The target is a t-SNARE coiled-coil homology domain-containing protein from Hemiptera.

Target sequence: MYGMMDPGRESGLGSDTDNMAELAALLNTEIPDGQNNLKDSYTNLERVADYCEGNYFQAENKRYALEETKNYTTQSLASVAYQINTLAYNFLQLLDLQANQLDEMEAQMNHIQQTVMIHKEKVARREIGVLTANKPPIGSIKSSLRQTQKNPSNT

Starting minibinder: MILSREQRKKLKKLIKKLKKKIRRFQSRVNAQIFPSTFAILKSDDDDDDDDDEFFSSLRSIVKSLKSIL

A model of the two together, with the target as the first chain:
Amino acid sequence: MYGMMDPGRESGLGSDTDNMAELAALLNTEIPDGQNNLKDSYTNLERVADYCEGNYFQAENKRYALEETKNYTTQSLASVAYQINTLAYNFLQLLDLQANQLDEMEAQMNHIQQTVMIHKEKVARREIGVLTANKPPIGSIKSSLRQTQKNPSNT
Amino acid sequence: MILSREQRKKLKKLIKKLKKKIRRFQSRVNAQIFPSTFAILKSDDDDDDDDDEFFSSLRSIVKSLKSIL
């Protein structure tokens, strides 16, 4: 079912969409397939071991049977090692994608915090400007009733 | 999707720990498979005792992989 259920692959949208599509492919297709392939390779190794032992003891030409056994067992062991390595690689890739998602969240939070801080500074500057603009001019003495009560400096 | 800074640090630490465990698992498997495979390939067909040792080694490898997997 790989690629048939991947709308992000066809959309071609930003890096978040590409990461989600890759994550979905790993979780739904690549890792389950790797698990099944490992199981099949392990099962085959067991069958090869049983077959080769039986075949060796019944063989008329023991040297030929042993050489055939070494070839089959080596191929089967190599297959198991390959499947284990592939599965581990896919798990490591999954973890790297998750770490990248955490890094993107951190960047988004930092951007939001910066935007909030800029907005708070703009609001604070407007409030200071309003307070300064509403202050009565010193030359307009009669315009401020609070001047006589609250301005004892008599300046 | 909104996670605190401490939660994100904790998850990053867990990811690093899991990656280390996966790499150690690869190392364990390789240590079981490749040295034993090399010994099997290097053995010449000299006598019947070597043949019994070969099949015993193969069974030991299969058993070790079963316990790891």
């Amino acid at each position: 079912m790989y690629g048939m259920m991947d709308p992000g692959r066809e959309s071609g949208l930003g890096s978040d969409t590409d990461n989600m599509a890759e994550l979905a492919a790993l979780l739904n297709t690549e890792i389950p397939d790797g698990q099944n392939n490992l199981k099949d390779s392990y099962t085959n190794l067991e069958r090869v071991a049983d077959y080769c032992e039986g075949n060796y003891f019944q063989a008329e030409n023991k040297r030929y049977a042993l050489e055939e056994t070494k070839n089959y067992t080596t191929q089967s062991l190599a297959s198991v090692a390959y499947q284990i390595n592939t599965l581990a690689y896919n798990f490591l890739q999954l973890l790297d994608l998750q770490a990248n998602q955490l890094d993107e969240m951190e960047a988004q939070m930092n951007h939001i915090q910066q935007t909030v801080m800029i907005h708070k500074e703009k609001v604070a500057r407007r409030e200071i400007g309003v307070l300064t603009a509403n202050k009565p001019p010193i030359g307009s003495i009669k315009s401020s009733l609070r001047q006589t009560q609250k301005n004892p400096s008599n300046t | 999707m909104i996670l605190s800074r401490e939660q994100r640090k904790k998850l990053k630490k867990l990811i690093k720990k899991l990656k280390k465990k996966i790499r150690r698992f690869q190392s364990r498997v390789n240590a079981q498979i490749f040295p034993s495979t090399f010994a099997i390939l290097k053995s010449d067909d000299d006598d019947d005792d070597d043949d019994d040792e070969f099949f015993s080694s193969l069974r030991s490898i299969v058993k070790s992989l079963k316990s790891i997997l």

Every structure and effect here is computed rather than measured, by comparing predicted interfaces.

## Trial 1

We begin with three binder mutations: L11A, I40Q and K66W. L11 rests against target L102, I40 grazes K70, and K66 lies on Y42 while forming a salt bridge with E46. Predicted binding is far weaker, so the starting design remains the parent, our best so far. The variant cannot be placed reliably, but a smaller hydrophobic side chain and a lost charge pair are plausible costs.

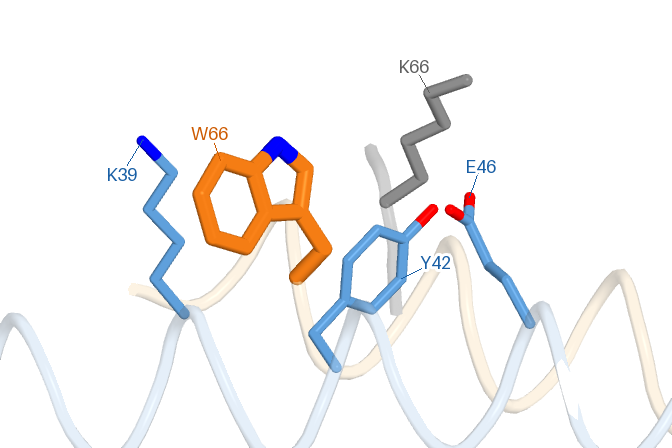
K66W, overlaid on the parent's pose near target K39, Y42 and E46, with the old side chain gray, the new one orange and target residues blue. In every panel, a dashed line is a polar contact in that particular model; a bond that most other predictions lack is treated as absent in the text.

## Trial 2

Next come K19Y, I22Y and K66R. Binder K19 touches target L92 and L95 and pairs with D96, I22 sits against A88, F91 and L92, and K66 pairs with E46. The result is much weaker predicted binding, with no dependable structure. Arginine keeps the charge at 66, but the tyrosines may crowd the hydrophobic surface, and Y19 cannot form a salt bridge.

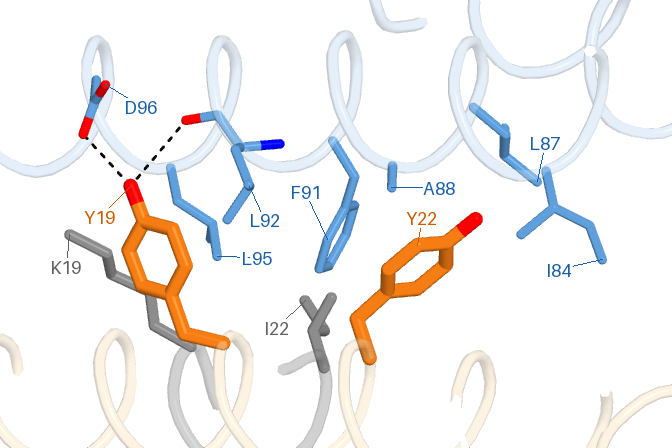
I22Y and K19Y near target A88, F91, L92, L95 and D96.

## Trial 3

R8K and I15L are both conservative. Binder R8 lies along target L102 and M105 and pairs with E106, while I15 meets L95, Q98 and A99. Predicted binding weakens, and the pose is uncertain. Charge and hydrophobicity are preserved, so side-chain shape probably matters at one or both positions.

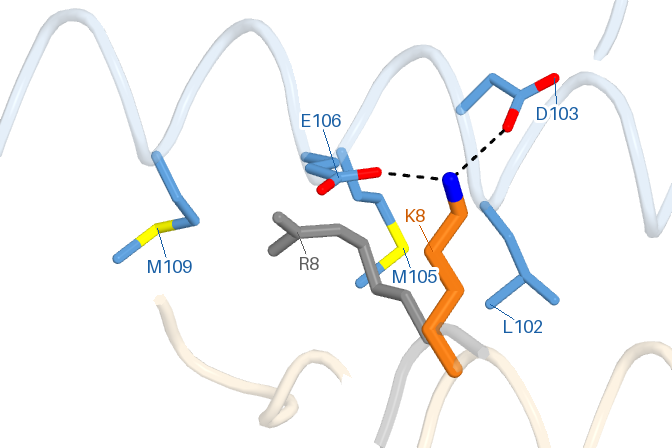
R8K near target L102, M105 and E106.

## Trial 4

K19D and R23Y change two binder residues that touch target L92; K19 also reaches L95 and D96. This variant is predicted to bind far more weakly. There is no trustworthy pose to inspect, but aspartate would put a negative charge near D96, possibly turning attraction into repulsion.

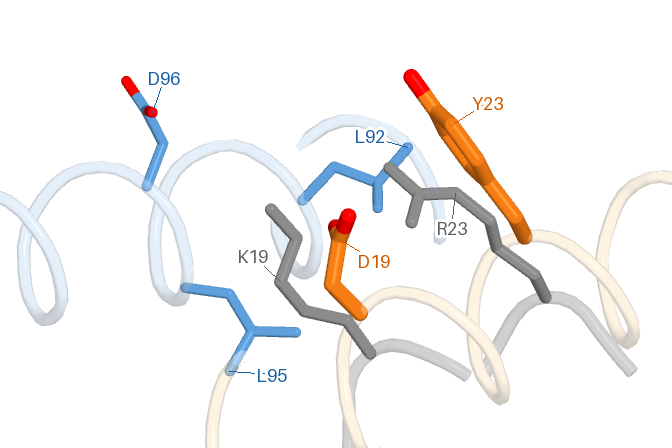
K19D and R23Y beside target L92, L95 and D96.

## Trial 5

Now R23Y comes with R5K and R59V. Binder R23 touches target L92, R5 pairs with E106, and R59 bridges to D50 and E53. Modelled binding is weaker, and the binder's placement is unclear. Valine cannot pair with those acidic residues, which may account for some of the loss.

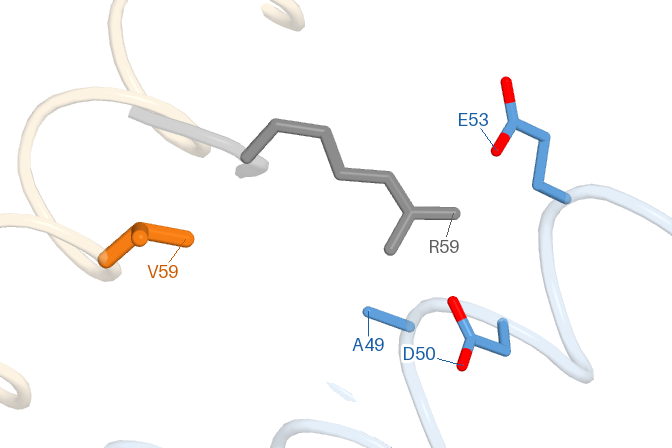
R59V, overlaid on the parent's pose near target A49, D50 and E53.

## Trial 6

Here we have I22V, D51W and V62Y. Binder I22 contacts target A88, F91 and L92, D51 hydrogen-bonds to Y56, and V62 nestles against Y42, L45 and E46. Predicted binding is essentially unchanged, and the parent stays.

V22 keeps the same partners, and W51 spreads over Y56, L66 and T69. Y62 hydrogen-bonds to E46 but leaves L45, and binder K66 loses its salt bridge to E46. Gains and losses may cancel.

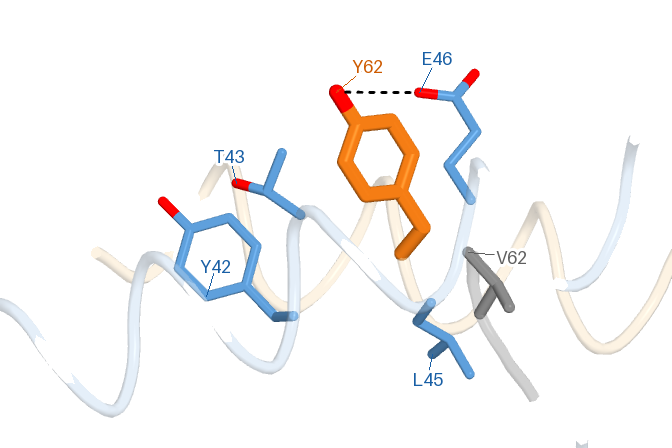
V62Y among target Y42, L45 and E46.

## Trial 7

R8Y replaces the binder arginine beside target L102, M105 and E106. F55R replaces a ring surrounded by target C52, E53, Y56 and T69. The prediction is weaker binding, without a reliable pose. Position 8 loses its charge and position 55 its aromatic packing, and either could be responsible.

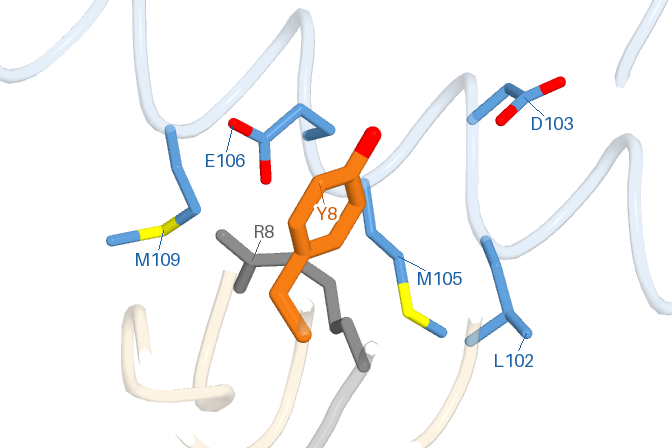
R8Y, overlaid on the parent's pose near target L102, M105 and E106.

## Trial 8

Consider K12L, S43R and F54E. Binder K12 touches target L102 and pairs with D103, S43 hydrogen-bonds to K70, and F54 leans on L66 and T69. Binding is predicted to weaken, and no clear arrangement emerges. Possible causes are the lost salt bridge, a positive charge beside K70, and a carboxylate replacing a hydrophobic ring.

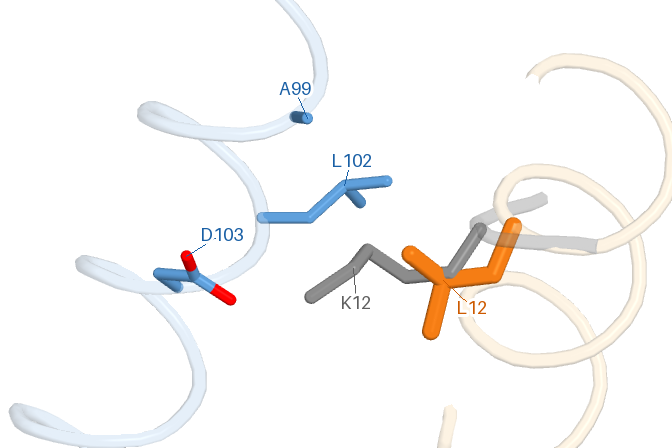
K12L, overlaid on the parent's pose near target A99, L102 and D103.

## Trial 9

I40T and D45N sit at the margins: binder I40 only brushes target K70, and D45 has no regular partner. Predicted binding holds about level, so we keep the parent. Neither new residue makes a lasting contact, and small rearrangements elsewhere, such as binder F25 reaching I84 and I33 leaving A81, seem to balance.

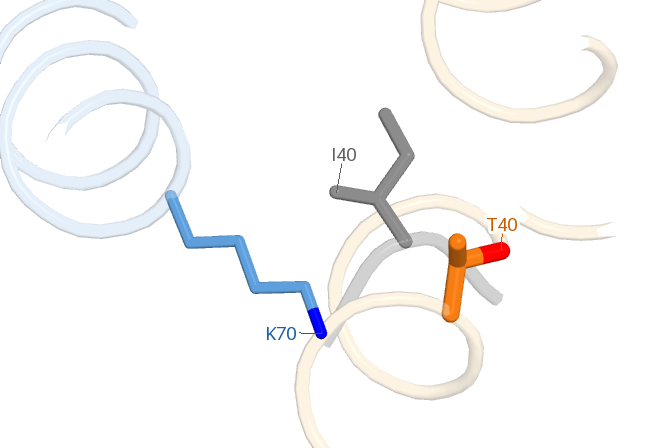
I40T near target K70.

## Trial 10

This trial combines I22V and R59K. Binder I22 lies against target A88, F91 and L92, and R59 pairs with D50 and E53. Predicted binding is stronger, and this variant becomes the parent.

V22 retains the same neighbors, K59 pairs with E53, and binder D44 gains a salt bridge to K70. That distant pair may help, but the local contacts don't explain the gain, and neither mutation can be credited alone.

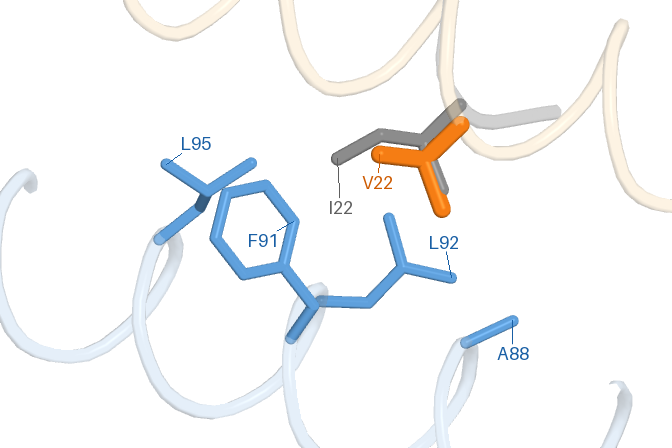
I22V against target A88, F91, L92 and L95.

## Trial 11

The mutations are Q26E, D51M and L65I. Binder Q26 hydrogen-bonds to target N85 and touches A88, D51 hydrogen-bonds to Y56, and L65 has only glancing contact with L45 and V80. Predicted binding becomes far stronger, and all three pass into the new parent.

E26 lies against I84 and A88, M51 against Y56, F57 and L66, and I65 against L38, Y42 and I84. Binder D46 and D48 also reach Y56 and F57, although D52 nears the like-charged E53. Better coverage of hydrophobic surface is the likely benefit. Tryptophan at 51 brought no net gain alongside other mutations, so hydrophobicity there is no guarantee.

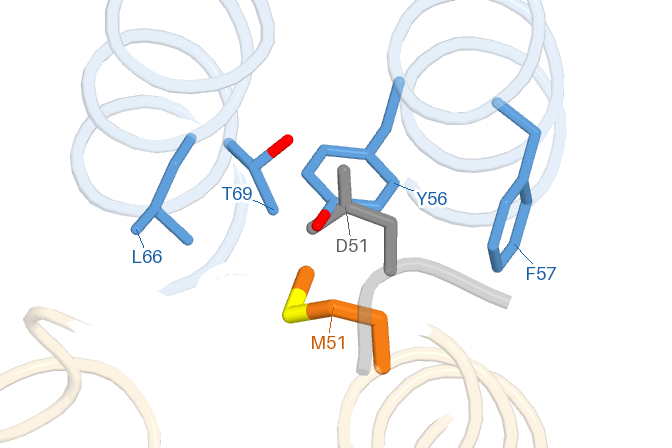
D51M near target Y56, F57 and L66, with the old binder overlaid on the new pose.

## Trial 12

We turn to L3A, V22P and L41F. Binder L3 skims target L102 and M105, V22 meets A88, F91 and L92, and L41 rests on T74. Computed binding is much weaker, and the parent stands.

The binder shifts: P22 now meets Y82, F41 meets L66 and K70, and A3 has no steady partner. Binder R5 loses E106, and R8 leaves L102 and M105. Proline lacks the backbone hydrogen a helix needs, so it may distort the first helix.

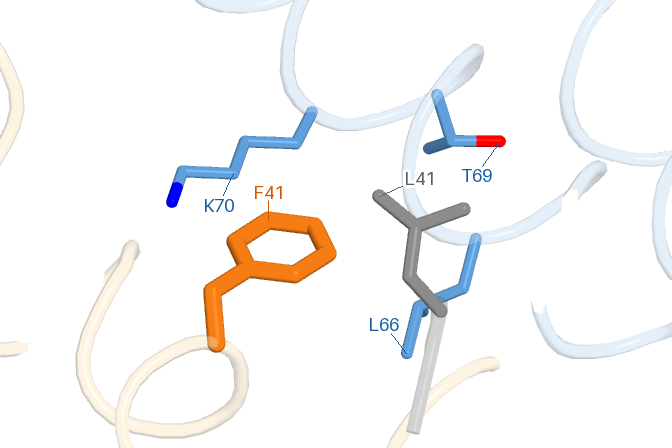
L41F near target L66, T69 and K70, with the old binder overlaid on the new pose.

## Trial 13

Take L3F, R8K and K19P. Binder L3 lightly touches target L102 and M105, R8 contacts both and pairs with E106, and K19 spans L92, L95 and D96. Far weaker binding is predicted.

F3 settles on L102, but K8 only grazes E106. P19 keeps the leucine contacts without the salt bridge. The lost charge pairs and a proline within the helix probably outweigh what phenylalanine adds.

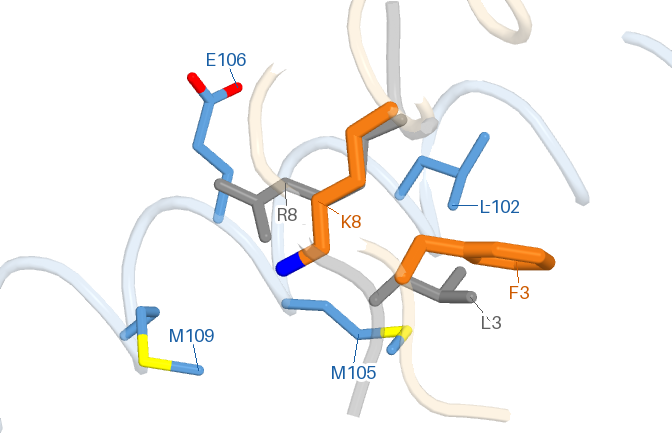
R8K and L3F near target L102, M105 and E106.

## Trial 14

R23I and V29A alter binder residues that touch target L92 and I84, respectively. Predicted binding hardly moves, and the parent is retained. Both replacements keep those partners, and binder F25 also reaches I84. Apparently position 23 can do without its positive charge, and a methyl group can serve at 29.

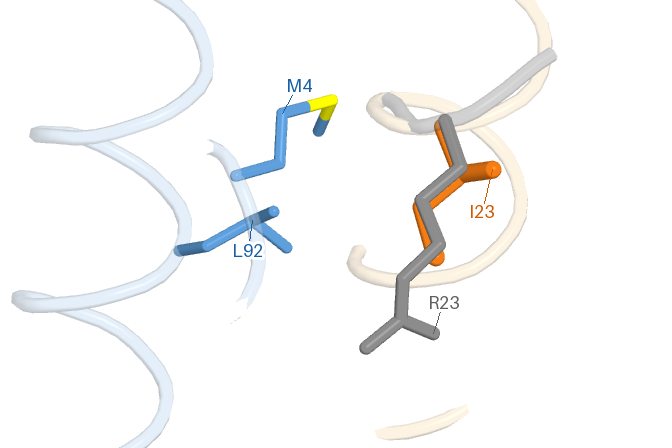
R23I near target M4 and L92.

## Trial 15

Now we make R23E, D47E and L69R. Binder R23 touches target L92, D47 brushes Y56, and the terminal L69 covers L38 and Y42. The variant's predicted binding is much weaker.

E23 still meets L92, but E47 and R69 find no stable partners, and binder E26 and D46 lose their packing against I84 and Y56. Giving up the terminal hydrophobic contact is a plausible cause, though the glutamates may contribute.

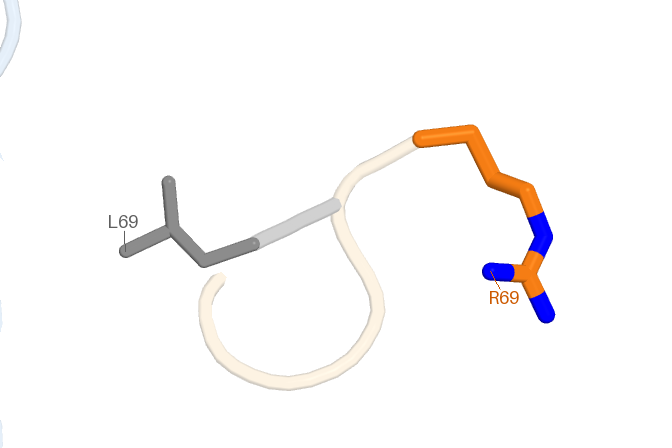
L69R, with the old binder overlaid on the new pose and no target residue close enough to draw.

## Trial 16

This set is R5G, I40V and D44E. Binder R5 pairs with target E106, I40 lies against K70, and D44 makes a backbone hydrogen bond with R63. Predicted binding comes out far weaker.

G5 and V40 lose steady contact, and E44 only skims R63. Binder R8 also loses its salt bridge to E106, and L41 leaves T74. With both arginine pairings gone and a flexible glycine added, the start of the first helix is probably less well anchored.

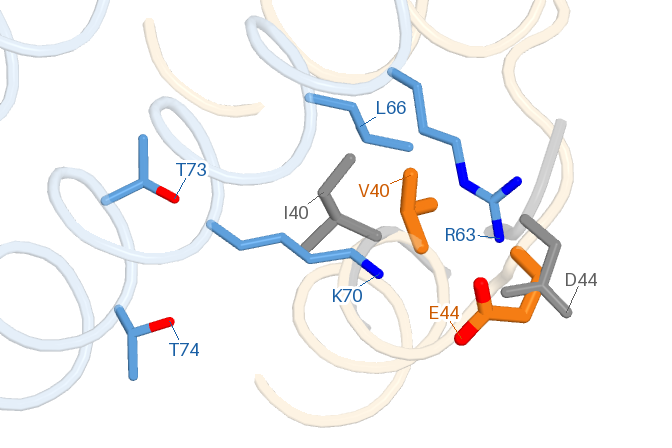
I40V and D44E near target R63, K70 and T74.

## Trial 17

I15L and K19R each preserve chemical class. Binder I15 contacts target L95, Q98 and A99, while K19 contacts L92 and L95 and pairs with D96. We get far weaker predicted binding, and the parent remains.

The first helix slides along the target. L15 now meets A88, F91 and L92, and R19 hydrogen-bonds to N85 and touches A88 and Y89. Binder K12 takes over D96, while R8 loses M105 and E106. The original side-chain shapes may help hold this helix in register.

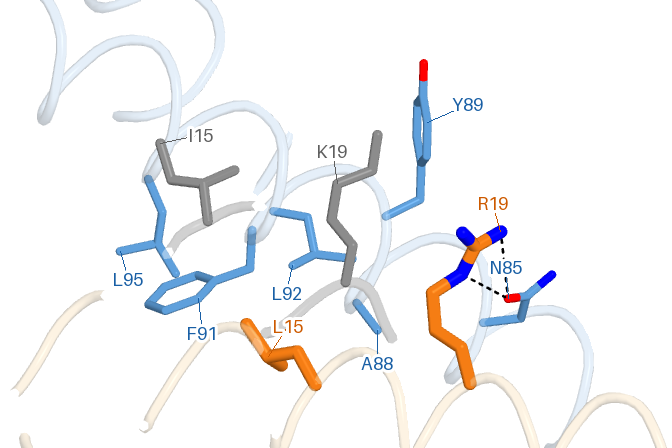
I15L and K19R near target N85, A88, Y89, F91 and L92, with the old binder overlaid on the new pose.

## What this target wants

The best design comes from trial 11 and carries I22V, Q26E, D51M, R59K and L65I. It has a confidently modelled interface and is predicted to bind far more strongly than the starting design.

Final sequence: MILSREQRKKLKKLIKKLKKKVRRFESRVNAQIFPSTFAILKSDDDDDDDMDEFFSSLKSIVKSIKSIL

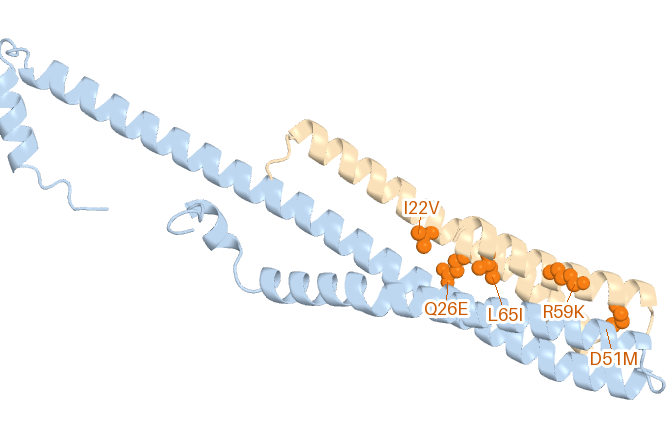
The final complex, with the target pale blue, the binder pale orange and side chains that differ from the start as orange spheres.

On the binder's first helix, the predictions favor aliphatic L11, I15, L18 and V22 along the target's hydrophobic strip from A88 to L102. Beside them, basic R5 and R8 pair with target E106, K12 with D103, and K19 with D96.

On the second helix and tail, they favor hydrophobic M51 and F55 around target Y56 and F57, F54 and L58 at T73, V62 at L45, and I65 and L69 over L38 and Y42. Binder K59 supplies positive charge for target D50 and E53, and K66 for E46.

Binder positions 23, 29 and 45 tolerate some change. Because mutations came in groups, individual blame is uncertain, but the predictions argue against prolines in the first helix, removing salt bridges, and putting charges at 54, 55 or 69. Even conservative swaps call for care: every variant that alters R8, I15 or K19 is predicted to bind more weakly.